# Antibody Fv contacts on the toxin HicA

This site on the bacterial toxin HicA asks a binder to handle opposite charges and nonpolar surface together. Arginines project from its strands and glutamates from a helix, while an exposed loop presents a proline, an aspartate and polar backbone. Covering the nonpolar parts displaces water, but any polar group buried along with them needs a new partner.

Target sequence: MGKTPVLKSREVISILERLGFTQVRQRGSHKQFRHPDGRNTTVAVHPGRDVSPILLRQIASDIGVTVEEFLEHR

Starting Fv: VH: QVQLVQSGAEVKKPGASVKVSCKASGYKFLFGIMHWVRQAPGQGLEWMGYINPRTGLTKYAQNFQDRVTMTRDTSISTAYMELSRLRSDDTAVYYCARFVIKSGGGISEYWGQGTTVTVSS VL: DIVMSQSPSSLSASVGDRVTITCKSSQSLHYEDEDVIFLAWYQQKPGKSPKLLIYWSNKRLSGVPDRFSGSGSGTDFTLTISSLQPEDFATYYCQQGGDSFTFGQGTKLEIK

Predicted starting complex, target first:
């Protein structure tokens, strides 16, 4: 199994948007995304950093997909 | 093409249970949430709950909480809604529904054809 | 669960009319610091499954004609059809999609 990639936050957000999610709230560096079917997740954006593999796995889990399935929409 | 095909009409007596199936095709079954909604004759839409097909986690509407069970069988891409202790006012058309990613991006919402359940005393 | 109340229960209008359907929620659907409102509008024709028109108060689903628009905030929401067409004869439902997904009782629109 290959390593979980490191993605830029705008790429993660793009993938979420292709999956039907929209930003519904932002508190500081945390952007909350929600799907019309009721699923949600949060993307933490820190200046000078990409989305970590750990955070990427959490986002995929929150929205009910594997990281592999998430990345199919890259 | 996306299809949600539901099981056929049911006639039940009060006190029985009914289990309606919803077979999905044309998209990844595990992506997203499956909702169940019913409509009694001449009445409005009533949300019953949803299931996350990947995890099996459910959320039920308050007034169905003690009588409804939603499950799925991921090997055949099928969701189920079971309603127990049926009453005559459970007579309705029962729908499954979900969002699907459109070819070329964006989302659409799809509904099953509906399953008529008649509860007669 | 949040209760959704629609008005009117039914209305008759002519082709070309502007019609407005209202929906009230039992509590605010505008959650603190959120950019969207979890309110949807559905159209249902006799004998057919419902069809989503608008989600999050004012976002039209792809393929929905631009004569349909939604607005509102807090507890008061509207669906507007700017120039009624014969195919718009239907029953319309609002739905809140915050924590649960409750529907209004519906508004039957009849074309004169």
């Amino acid at each position: 199994m290959g390593k979980t990639p490191v993605l830029k936050s705008r790429e993660v957000i793009s993938i979420l948007e292709r999956l039907g999610f929209t930003q519904v709230r932002q508190r500081g560096s945390h952007k909350q995304f929600r799907h019309p079917d009721g699923r949600n997740t949060t993307v933490a954006v820190h200046p000078g950093r990409d989305v970590s593999p750990i955070l990427l796995r959490q986002i995929a889990s929150d929205i009910g997909v594997t990281v592999e399935e998430f990345l199919e929409h890259r | 093409q996306v299809q949600l095909v539901q099981s056929g009409a049911e006639v039940k007596k009060p006190g029985a249970s009914v289990k309606v199936s919803c077979k999905a095709s044309g998209y990844k079954f595990l992506f997203g949430i499956m909702h169940w909604v019913r409509q009694a004759p001449g009445q409005g839409l009533e949300w019953m709950g949803y299931i996350n097909p990947r995890t099996g986690l459910t959320k039920y509407a308050q007034n169905f909480q003690d009588r409804v069970t939603m499950t799925r069988d991921t090997s055949i891409s099928t969701a189920y809604m079971e309603l127990s202790r049926l009453r005559s006012d459970d007579t309705a058309v029962y729908y499954c529904a979900r969002f699907v990613i459109k070819s070329g991006g964006g989302i659409s919402e799809y509904w099953g054809q509906g399953t008529t359940v008649t509860v007669s005393s | 669960d949040i209760v959704m109340s629609q008005s009117p229960s039914s209305l008759s209008a002519s082709v070309g009319d502007r019609v407005t359907i209202t929906c009230k929620s039992s509590q605010s659907l505008h959650y603190e610091d959120e950019d969207v409102i979890f309110l949807a509008w559905y159209q249902q024709k006799p004998g057919k499954s419902p069809k989503l028109l608008i989600y999050w108060s004012n976002k039209r689903l792809s393929g929905v004609p631009d004569r349909f628009s939604g607005s509102g905030s807090g507890t008061d929401f509207t669906l507007t059809i700017s120039s009624l067409q014969p195919e718009d004869f239907a029953t319309y439902y609002c739905q809140q999609g915050g924590d649960s997904f409750t529907f209004g009782q519906g508004t039957k629109l009849e074309i004169k």

Nothing here has been tested at the bench: the structures and all changes in binding are computed predictions. Binder residues carry HC (heavy chain) or LC (light chain), and residues without either label belong to HicA. Numbering runs sequentially along each chain and follows no antibody scheme. Each mutant is made from, and compared with, the best design so far, called the incumbent.

## HC loops and the LC rim

With HC I33Y, HC G106H and LC W56S, the binder is predicted to hold HicA less tightly. In the starting design, HC Ile33 lies against Asp37 and Arg39, LC Trp56 covers Thr22 and Pro36, and HC Gly106 grazes Arg18. Serine probably gives up much of the tryptophan's cover, but the mutant cannot be placed reliably, so its contacts are unknown.

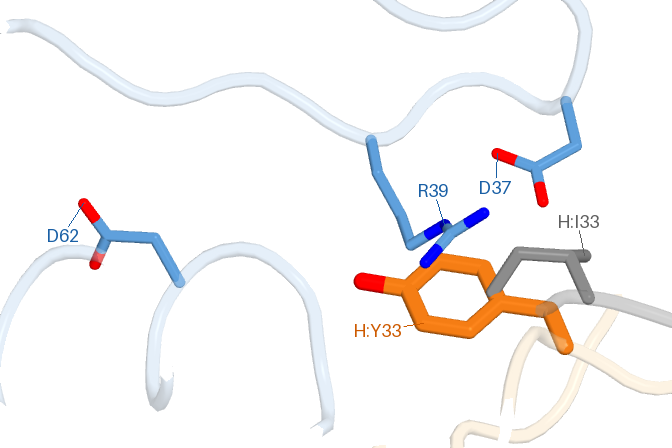
HC I33Y near Asp37, Arg39 and Asp62, with the old side chain gray, the new one orange and target residues blue. Only one of the repeated predictions is pictured each time, with dashes for its possible hydrogen bonds; some don't hold up in repeat predictions, and the text doesn't count them.

The complex bearing HC I107H, LC E34I and LC Y55L is expected to be far looser than the incumbent's. HC Ile107 and the framework residue LC Tyr55 both rest on Pro36, and LC Glu34 meets Val24. Disturbing the proline's surroundings may be costly, though there is no dependable structure to confirm it.

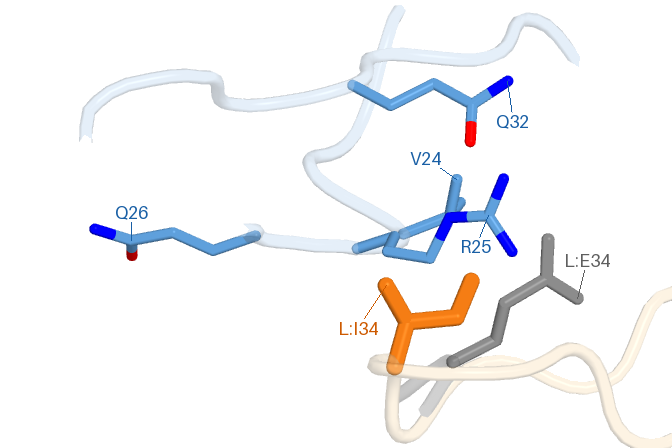
LC E34I, overlaid on the earlier pose, with Val24, Arg25, Gln26 and Gln32.

After HC I33E and HC F99S, predicted affinity is sharply reduced. HC Phe99 spans the target's His35, Pro36 and Asp37, a stretch that serine is too small to cover, and glutamate could bring a repelling charge up to Asp37. Both explanations rest on the old contacts, since the new geometry is uncertain.

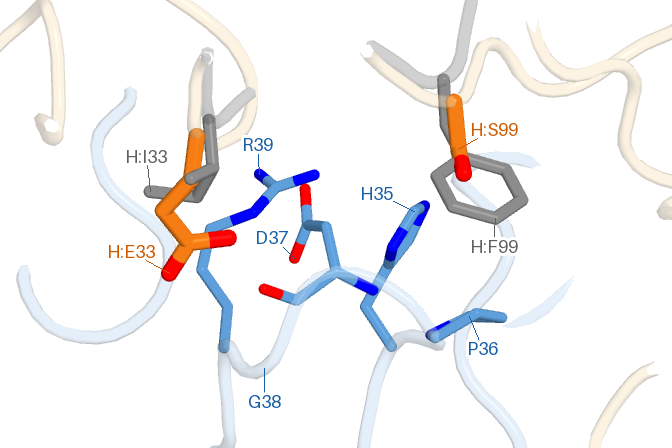
HC F99S and HC I33E, overlaid on the earlier pose, with target His35 through Arg39.

Binding by the mutant with HC F31I and LC D35T is predicted to trail the incumbent's by a wide margin. HC Phe31 leans on Val65 and Glu69, whereas LC Asp35 has no lasting contact. Isoleucine offers less surface than the ring, but without a trustworthy pose the loss cannot be assigned to either swap.

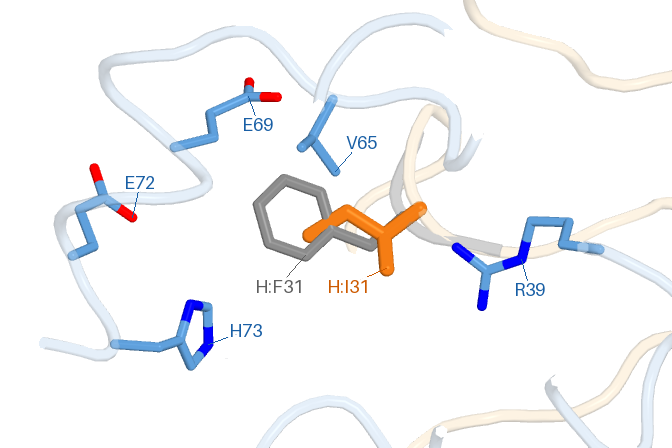
HC F31I with Arg39, Val65, Glu69, Glu72 and His73.

## Around target Arg34 and Asp37

With LC W56Q, LC G97Y and LC G98Q, the binder is modelled as gripping far less tightly. The glycines, in CDR-L3, hydrogen-bond to Arg34 through their backbone, and LC Trp56 gives Thr22 and Pro36 a flat face to lie on. Losing that face or reshaping the loop could be responsible, but the mutant's placement is unresolved.

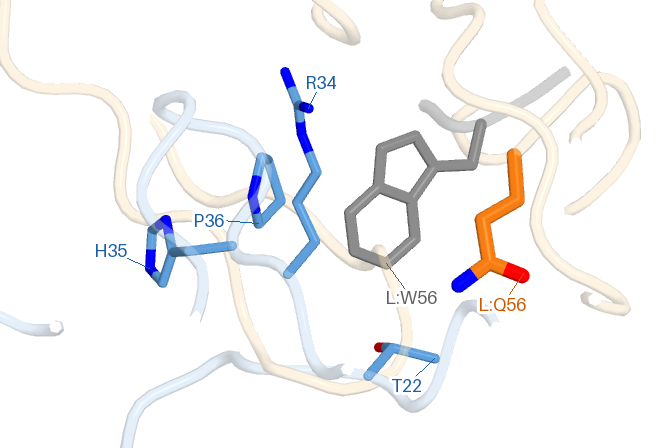
LC W56Q, overlaid on the earlier pose, with target Thr22, Arg34, His35 and Pro36.

The complex carrying HC I33Y, LC E34D and LC G97A is predicted to be much looser. The swaps put a large ring where isoleucine meets Asp37 and Arg39, shorten the side chain beside Val24, and add a methyl group near Arg34. Crowding at Asp37 is plausible, although no clear binding mode emerges.

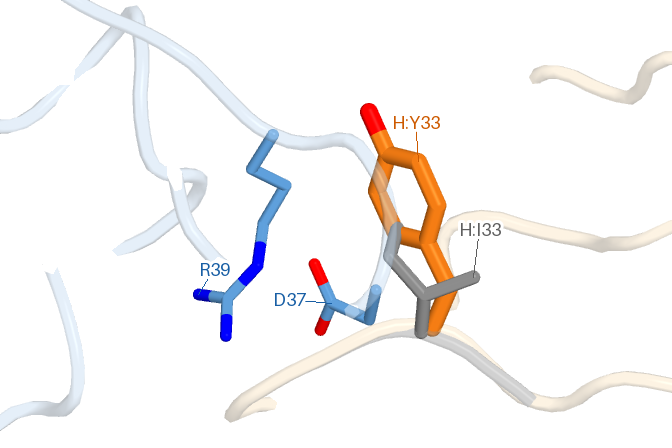
HC I33Y, overlaid on the earlier pose, with Asp37 and Arg39.

After HC K28N, LC F38Y and LC D99A, computed affinity falls steeply. Neutral asparagine cannot reproduce the salt bridge from HC Lys28 to Glu72. LC Phe38, which sits against Val24 and Arg34, gains a hydroxyl that may be hard to accommodate, and LC Asp99 loses a charge at the fringe of Arg34. Any of these could matter, as the new contacts are undetermined.

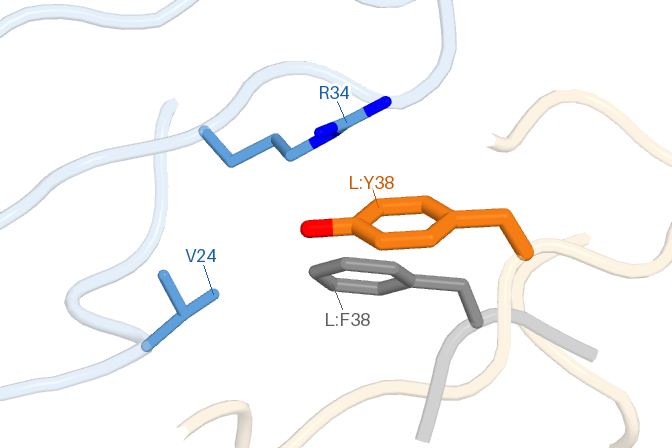
LC F38Y with Val24 and Arg34.

Binding with HC I33Q, HC I101L and LC G98Y is expected to fall far short of the incumbent's. Glutamine brings a longer, polar side chain to the Asp37 and Arg39 patch, leucine shifts the branch that meets Leu19, and tyrosine adds bulk by Arg34. The pose is too doubtful to separate these effects.

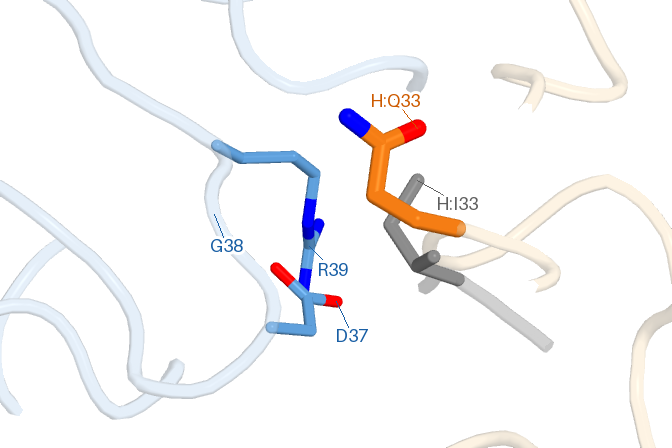
HC I33Q with Asp37, Gly38 and Arg39.

With HC I33Q, HC I101K and LC W56N, the binder is predicted to attach less tightly. All three swaps replace hydrophobic side chains with polar or charged ones, which presumably suits Leu19 and Pro36 poorly. This mutant also lacks a reliable pose, and the old contacts do not explain why it suffers less than the previous one.

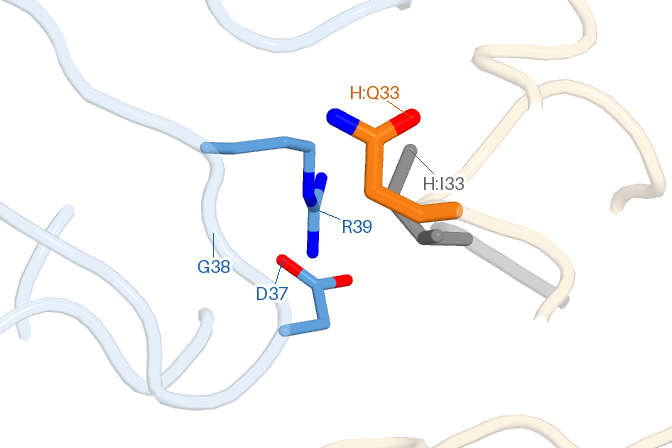
HC I33Q beside the target loop residues Asp37, Gly38 and Arg39.

The complex bearing HC I33D and HC I107V is computed to be far looser, so the starting design remains the incumbent. Aspartate may repel Asp37, as suggested for glutamate, while valine trims the side chain that reaches Pro36. Where the new side chains settle is unclear.

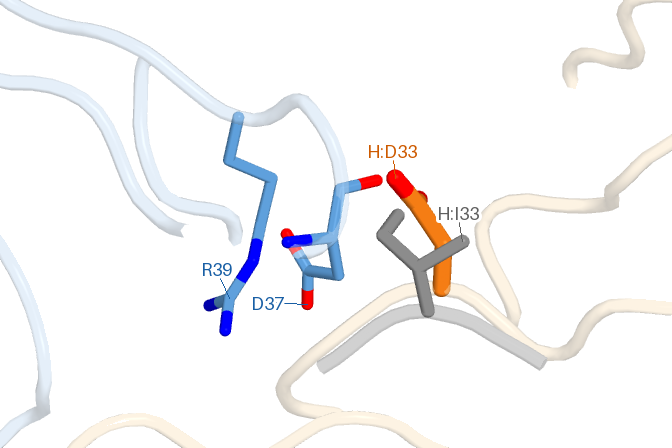
HC I33D, overlaid on the earlier pose, with Asp37 and Arg39.

## CDR-L3, CDR-H3 and the Pro36 loop

After HC F99L, LC G97I, LC G98W and LC F101R, predicted affinity is greatly improved, and this mutant becomes the incumbent. HC Leu99 still spans the target's His35 through Asp37. LC Ile97 and LC Trp98 retain the backbone hydrogen bonds to Arg34, so those bonds do not require glycine, and the isoleucine adds nonpolar contact with Pro36. LC Arg101 lies against Asp37 as the phenylalanine does, but also hydrogen-bonds to the Pro36 backbone.

Elsewhere, LC Glu34 gains a hydrogen bond to the Gln26 backbone, as does LC Trp56 to Thr22. Fuller engagement of the proline probably helps, but the credit belongs to the swaps as a group.

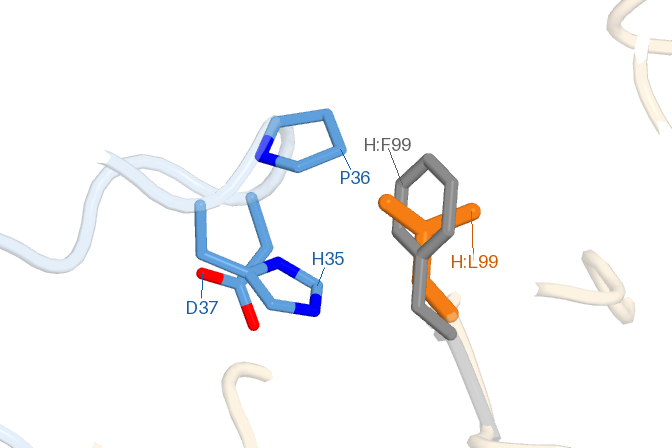
HC F99L with target His35, Pro36 and Asp37.

Binding with HC I33N, HC G105Y and LC R101Y is predicted to surpass the incumbent's, and all three swaps carry forward. HC Asn33 gives up isoleucine's contact with Arg39 but keeps its own backbone bond to Asp37 and adds a hydrogen bond to that residue's backbone. A short, neutral amide seems well matched to this spot.

LC Tyr101 moves its close contact from Asp37 to Pro36 and hydrogen-bonds to Arg34 and the backbone of Pro36 and Gly38. HC Tyr105, like the glycine before it, finds no steady partner. The richer polar network is a likely source of the gain.

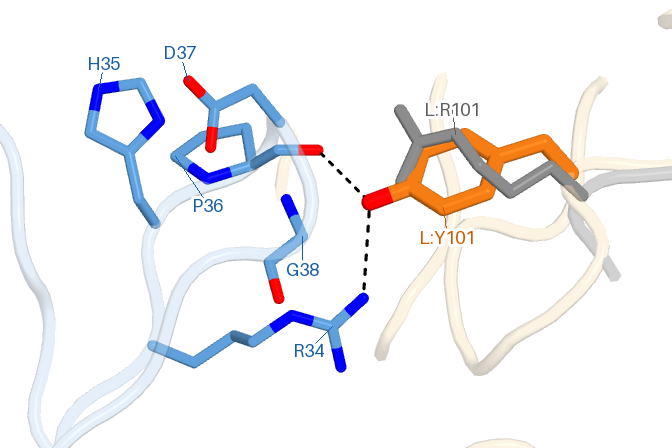
LC R101Y with target Arg34 through Gly38.

## The Val65 and Val24 flanks

With HC F31I and HC I107L, the binder is expected to hold HicA more tightly, making this the new incumbent. HC Ile31 stays on Val65 but loses the ring's contact with Glu69. HC Leu107 only brushes the target's His35 and Pro36, whereas isoleucine rests on Gly20 and Pro36. These lighter contacts do not explain the gain. HC F31I also appears in an earlier losing mutant, so its partner swap or the surrounding sequence evidently matters.

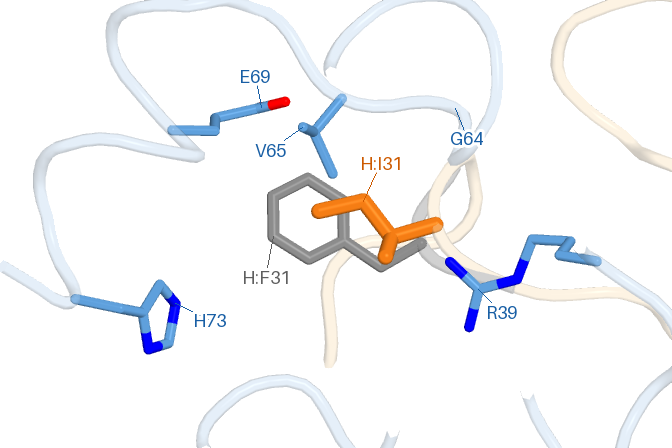
HC F31I with Arg39, Gly64, Val65, Glu69 and His73.

The complex carrying LC V36I, LC F38Y, LC I97M and LC W98Y is predicted to be looser than the incumbent's. LC Ile36 reaches Thr22 as well as Val24, LC Tyr38 stays against Val24 and Arg34, and the CDR-L3 replacements preserve the contacts with Arg34 and Pro36. However, the unchanged LC Tyr31 loses touch with Val24. Extra bulk around the valine may displace it.

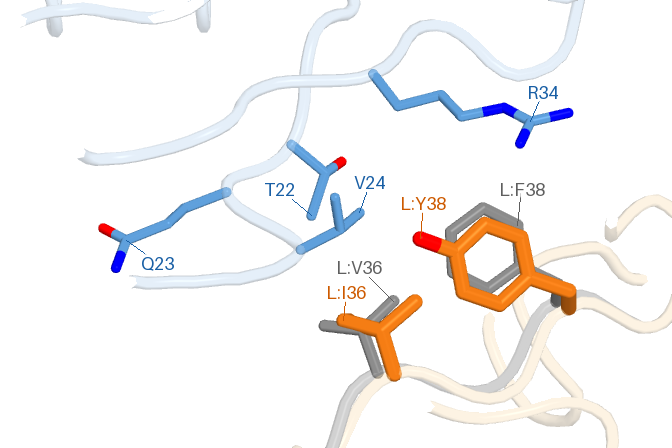
LC V36I and LC F38Y with Thr22, Gln23, Val24 and Arg34.

After HC I31Y, HC G32R, HC L107R and LC Y101F, modelled affinity is greatly reduced. HC Tyr31 gains hydrogen bonds to Glu69 and, through its backbone, Arg39. But HC Arg32 puts a positive charge close to Arg39, and HC Arg107 makes no stable contact. Lacking the hydroxyl, LC Phe101 loses the bonds to Arg34, Pro36 and Gly38 and simply rests on Asp37.

The salt bridges from HC Lys28 to Glu72 and from HC Arg54 to Glu69 also disappear, and HC Ile101 shifts from Leu19 to Pro36. Repulsion and lost polar contacts together probably outweigh the additions.

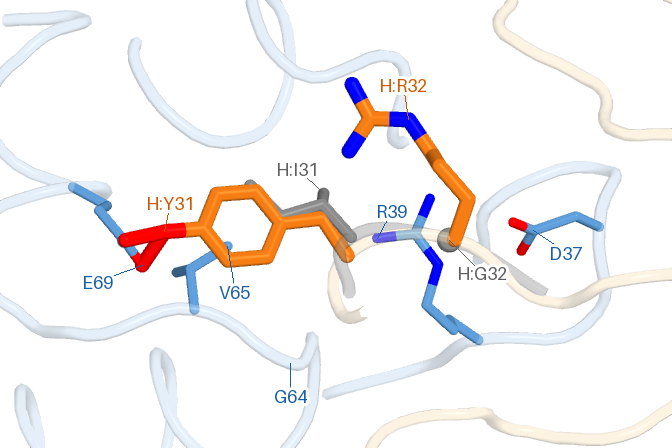
HC I31Y and HC G32R with Asp37, Arg39, Gly64, Val65 and Glu69.

## Side chains over the strands and Pro36

Binding with HC L99Y, LC D33G and LC D35T is predicted to resemble that of the incumbent, which stays in place. HC Tyr99 covers the target's His35 and Pro36 and extends to Asp37, which leucine no longer contacts in the incumbent. Neither LC position engages HicA steadily before or after. HC position 99 thus seems to accept either an aliphatic or an aromatic side chain.

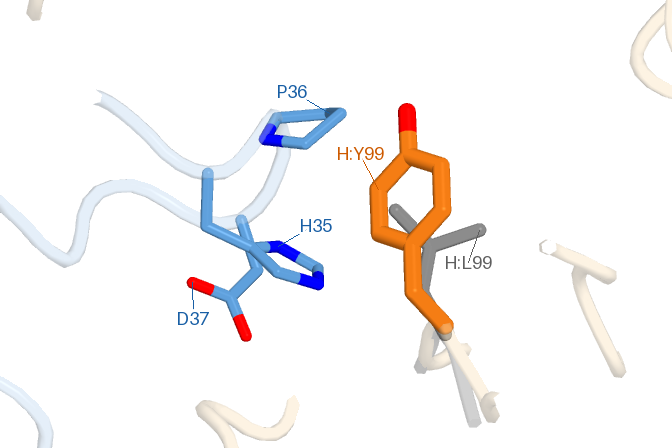
HC L99Y with target His35, Pro36 and Asp37.

With HC G32H, LC Y31W, LC W56Y and LC I97Y, the binder is computed to bind far less tightly. In the incumbent, HC Gly32 skims Asp37 and Arg39, LC Tyr31 lies over Val24 and Arg25, and LC Ile97 meets Pro36, so larger residues may crowd these places. Tyrosine may also fail to match LC Trp56, which hydrogen-bonds to Thr22 and covers Arg34 through Pro36. The mutant yields no credible pose against which to check these ideas.

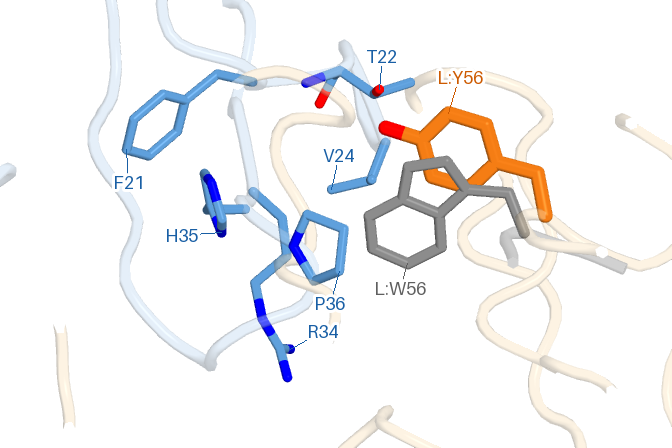
LC W56Y, overlaid on the earlier pose, with Phe21, Thr22, Val24 and Arg34 through Pro36.

## The whole interface

The best design overall carries HC F31I, I33N, F99L, G105Y and I107L, together with LC G97I, G98W and F101Y. It is predicted to bind far better than the starting Fv, and its interface is modelled with confidence.

Final Fv: VH: QVQLVQSGAEVKKPGASVKVSCKASGYKFLIGNMHWVRQAPGQGLEWMGYINPRTGLTKYAQNFQDRVTMTRDTSISTAYMELSRLRSDDTAVYYCARLVIKSGYGLSEYWGQGTTVTVSS VL: DIVMSQSPSSLSASVGDRVTITCKSSQSLHYEDEDVIFLAWYQQKPGKSPKLLIYWSNKRLSGVPDRFSGSGSGTDFTLTISSLQPEDFATYYCQQIWDSYTFGQGTKLEIK

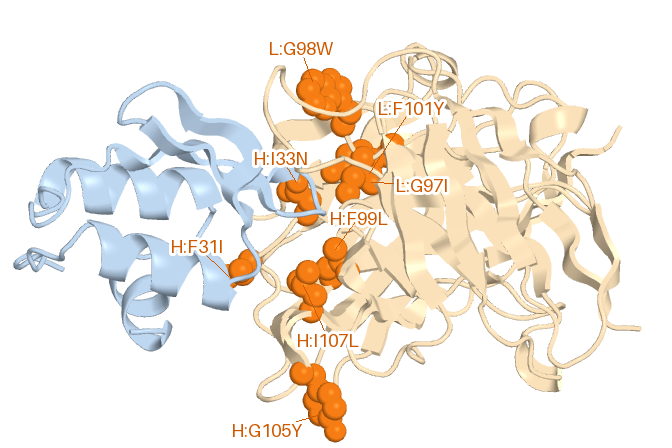
The final complex, with HicA pale blue, the binder pale orange and side chains that differ from the start as orange spheres.

The predictions favor a binder that surrounds Pro36 with hydrophobic surface while hydrogen-bonding to the stretch from Arg34 to Gly38. LC Tyr55, LC Trp56, LC Ile97 and a leucine or tyrosine at HC 99 supply the surface. A short neutral amide at HC 33, HC His35, a tyrosine hydroxyl at LC 101 and the backbone of LC 97 and LC 98 supply the bonds. On the flanks, the favored arrangement keeps HC Lys28 and HC Arg54 opposite the helix glutamates, aliphatic HC Ile31 and HC Ile101 on Val65 and Leu19 respectively, and LC Tyr31, LC Val36 and LC Phe38 around Val24.

The predictions argue against acidic or longer side chains at HC 33, bulk or positive charge at HC 32, extra bulk around Val24, replacing LC Trp56, and removing the hydroxyl of LC Tyr101. Every mutant combines several swaps, so each of these preferences is an inference, best supported in the sequence where it appears.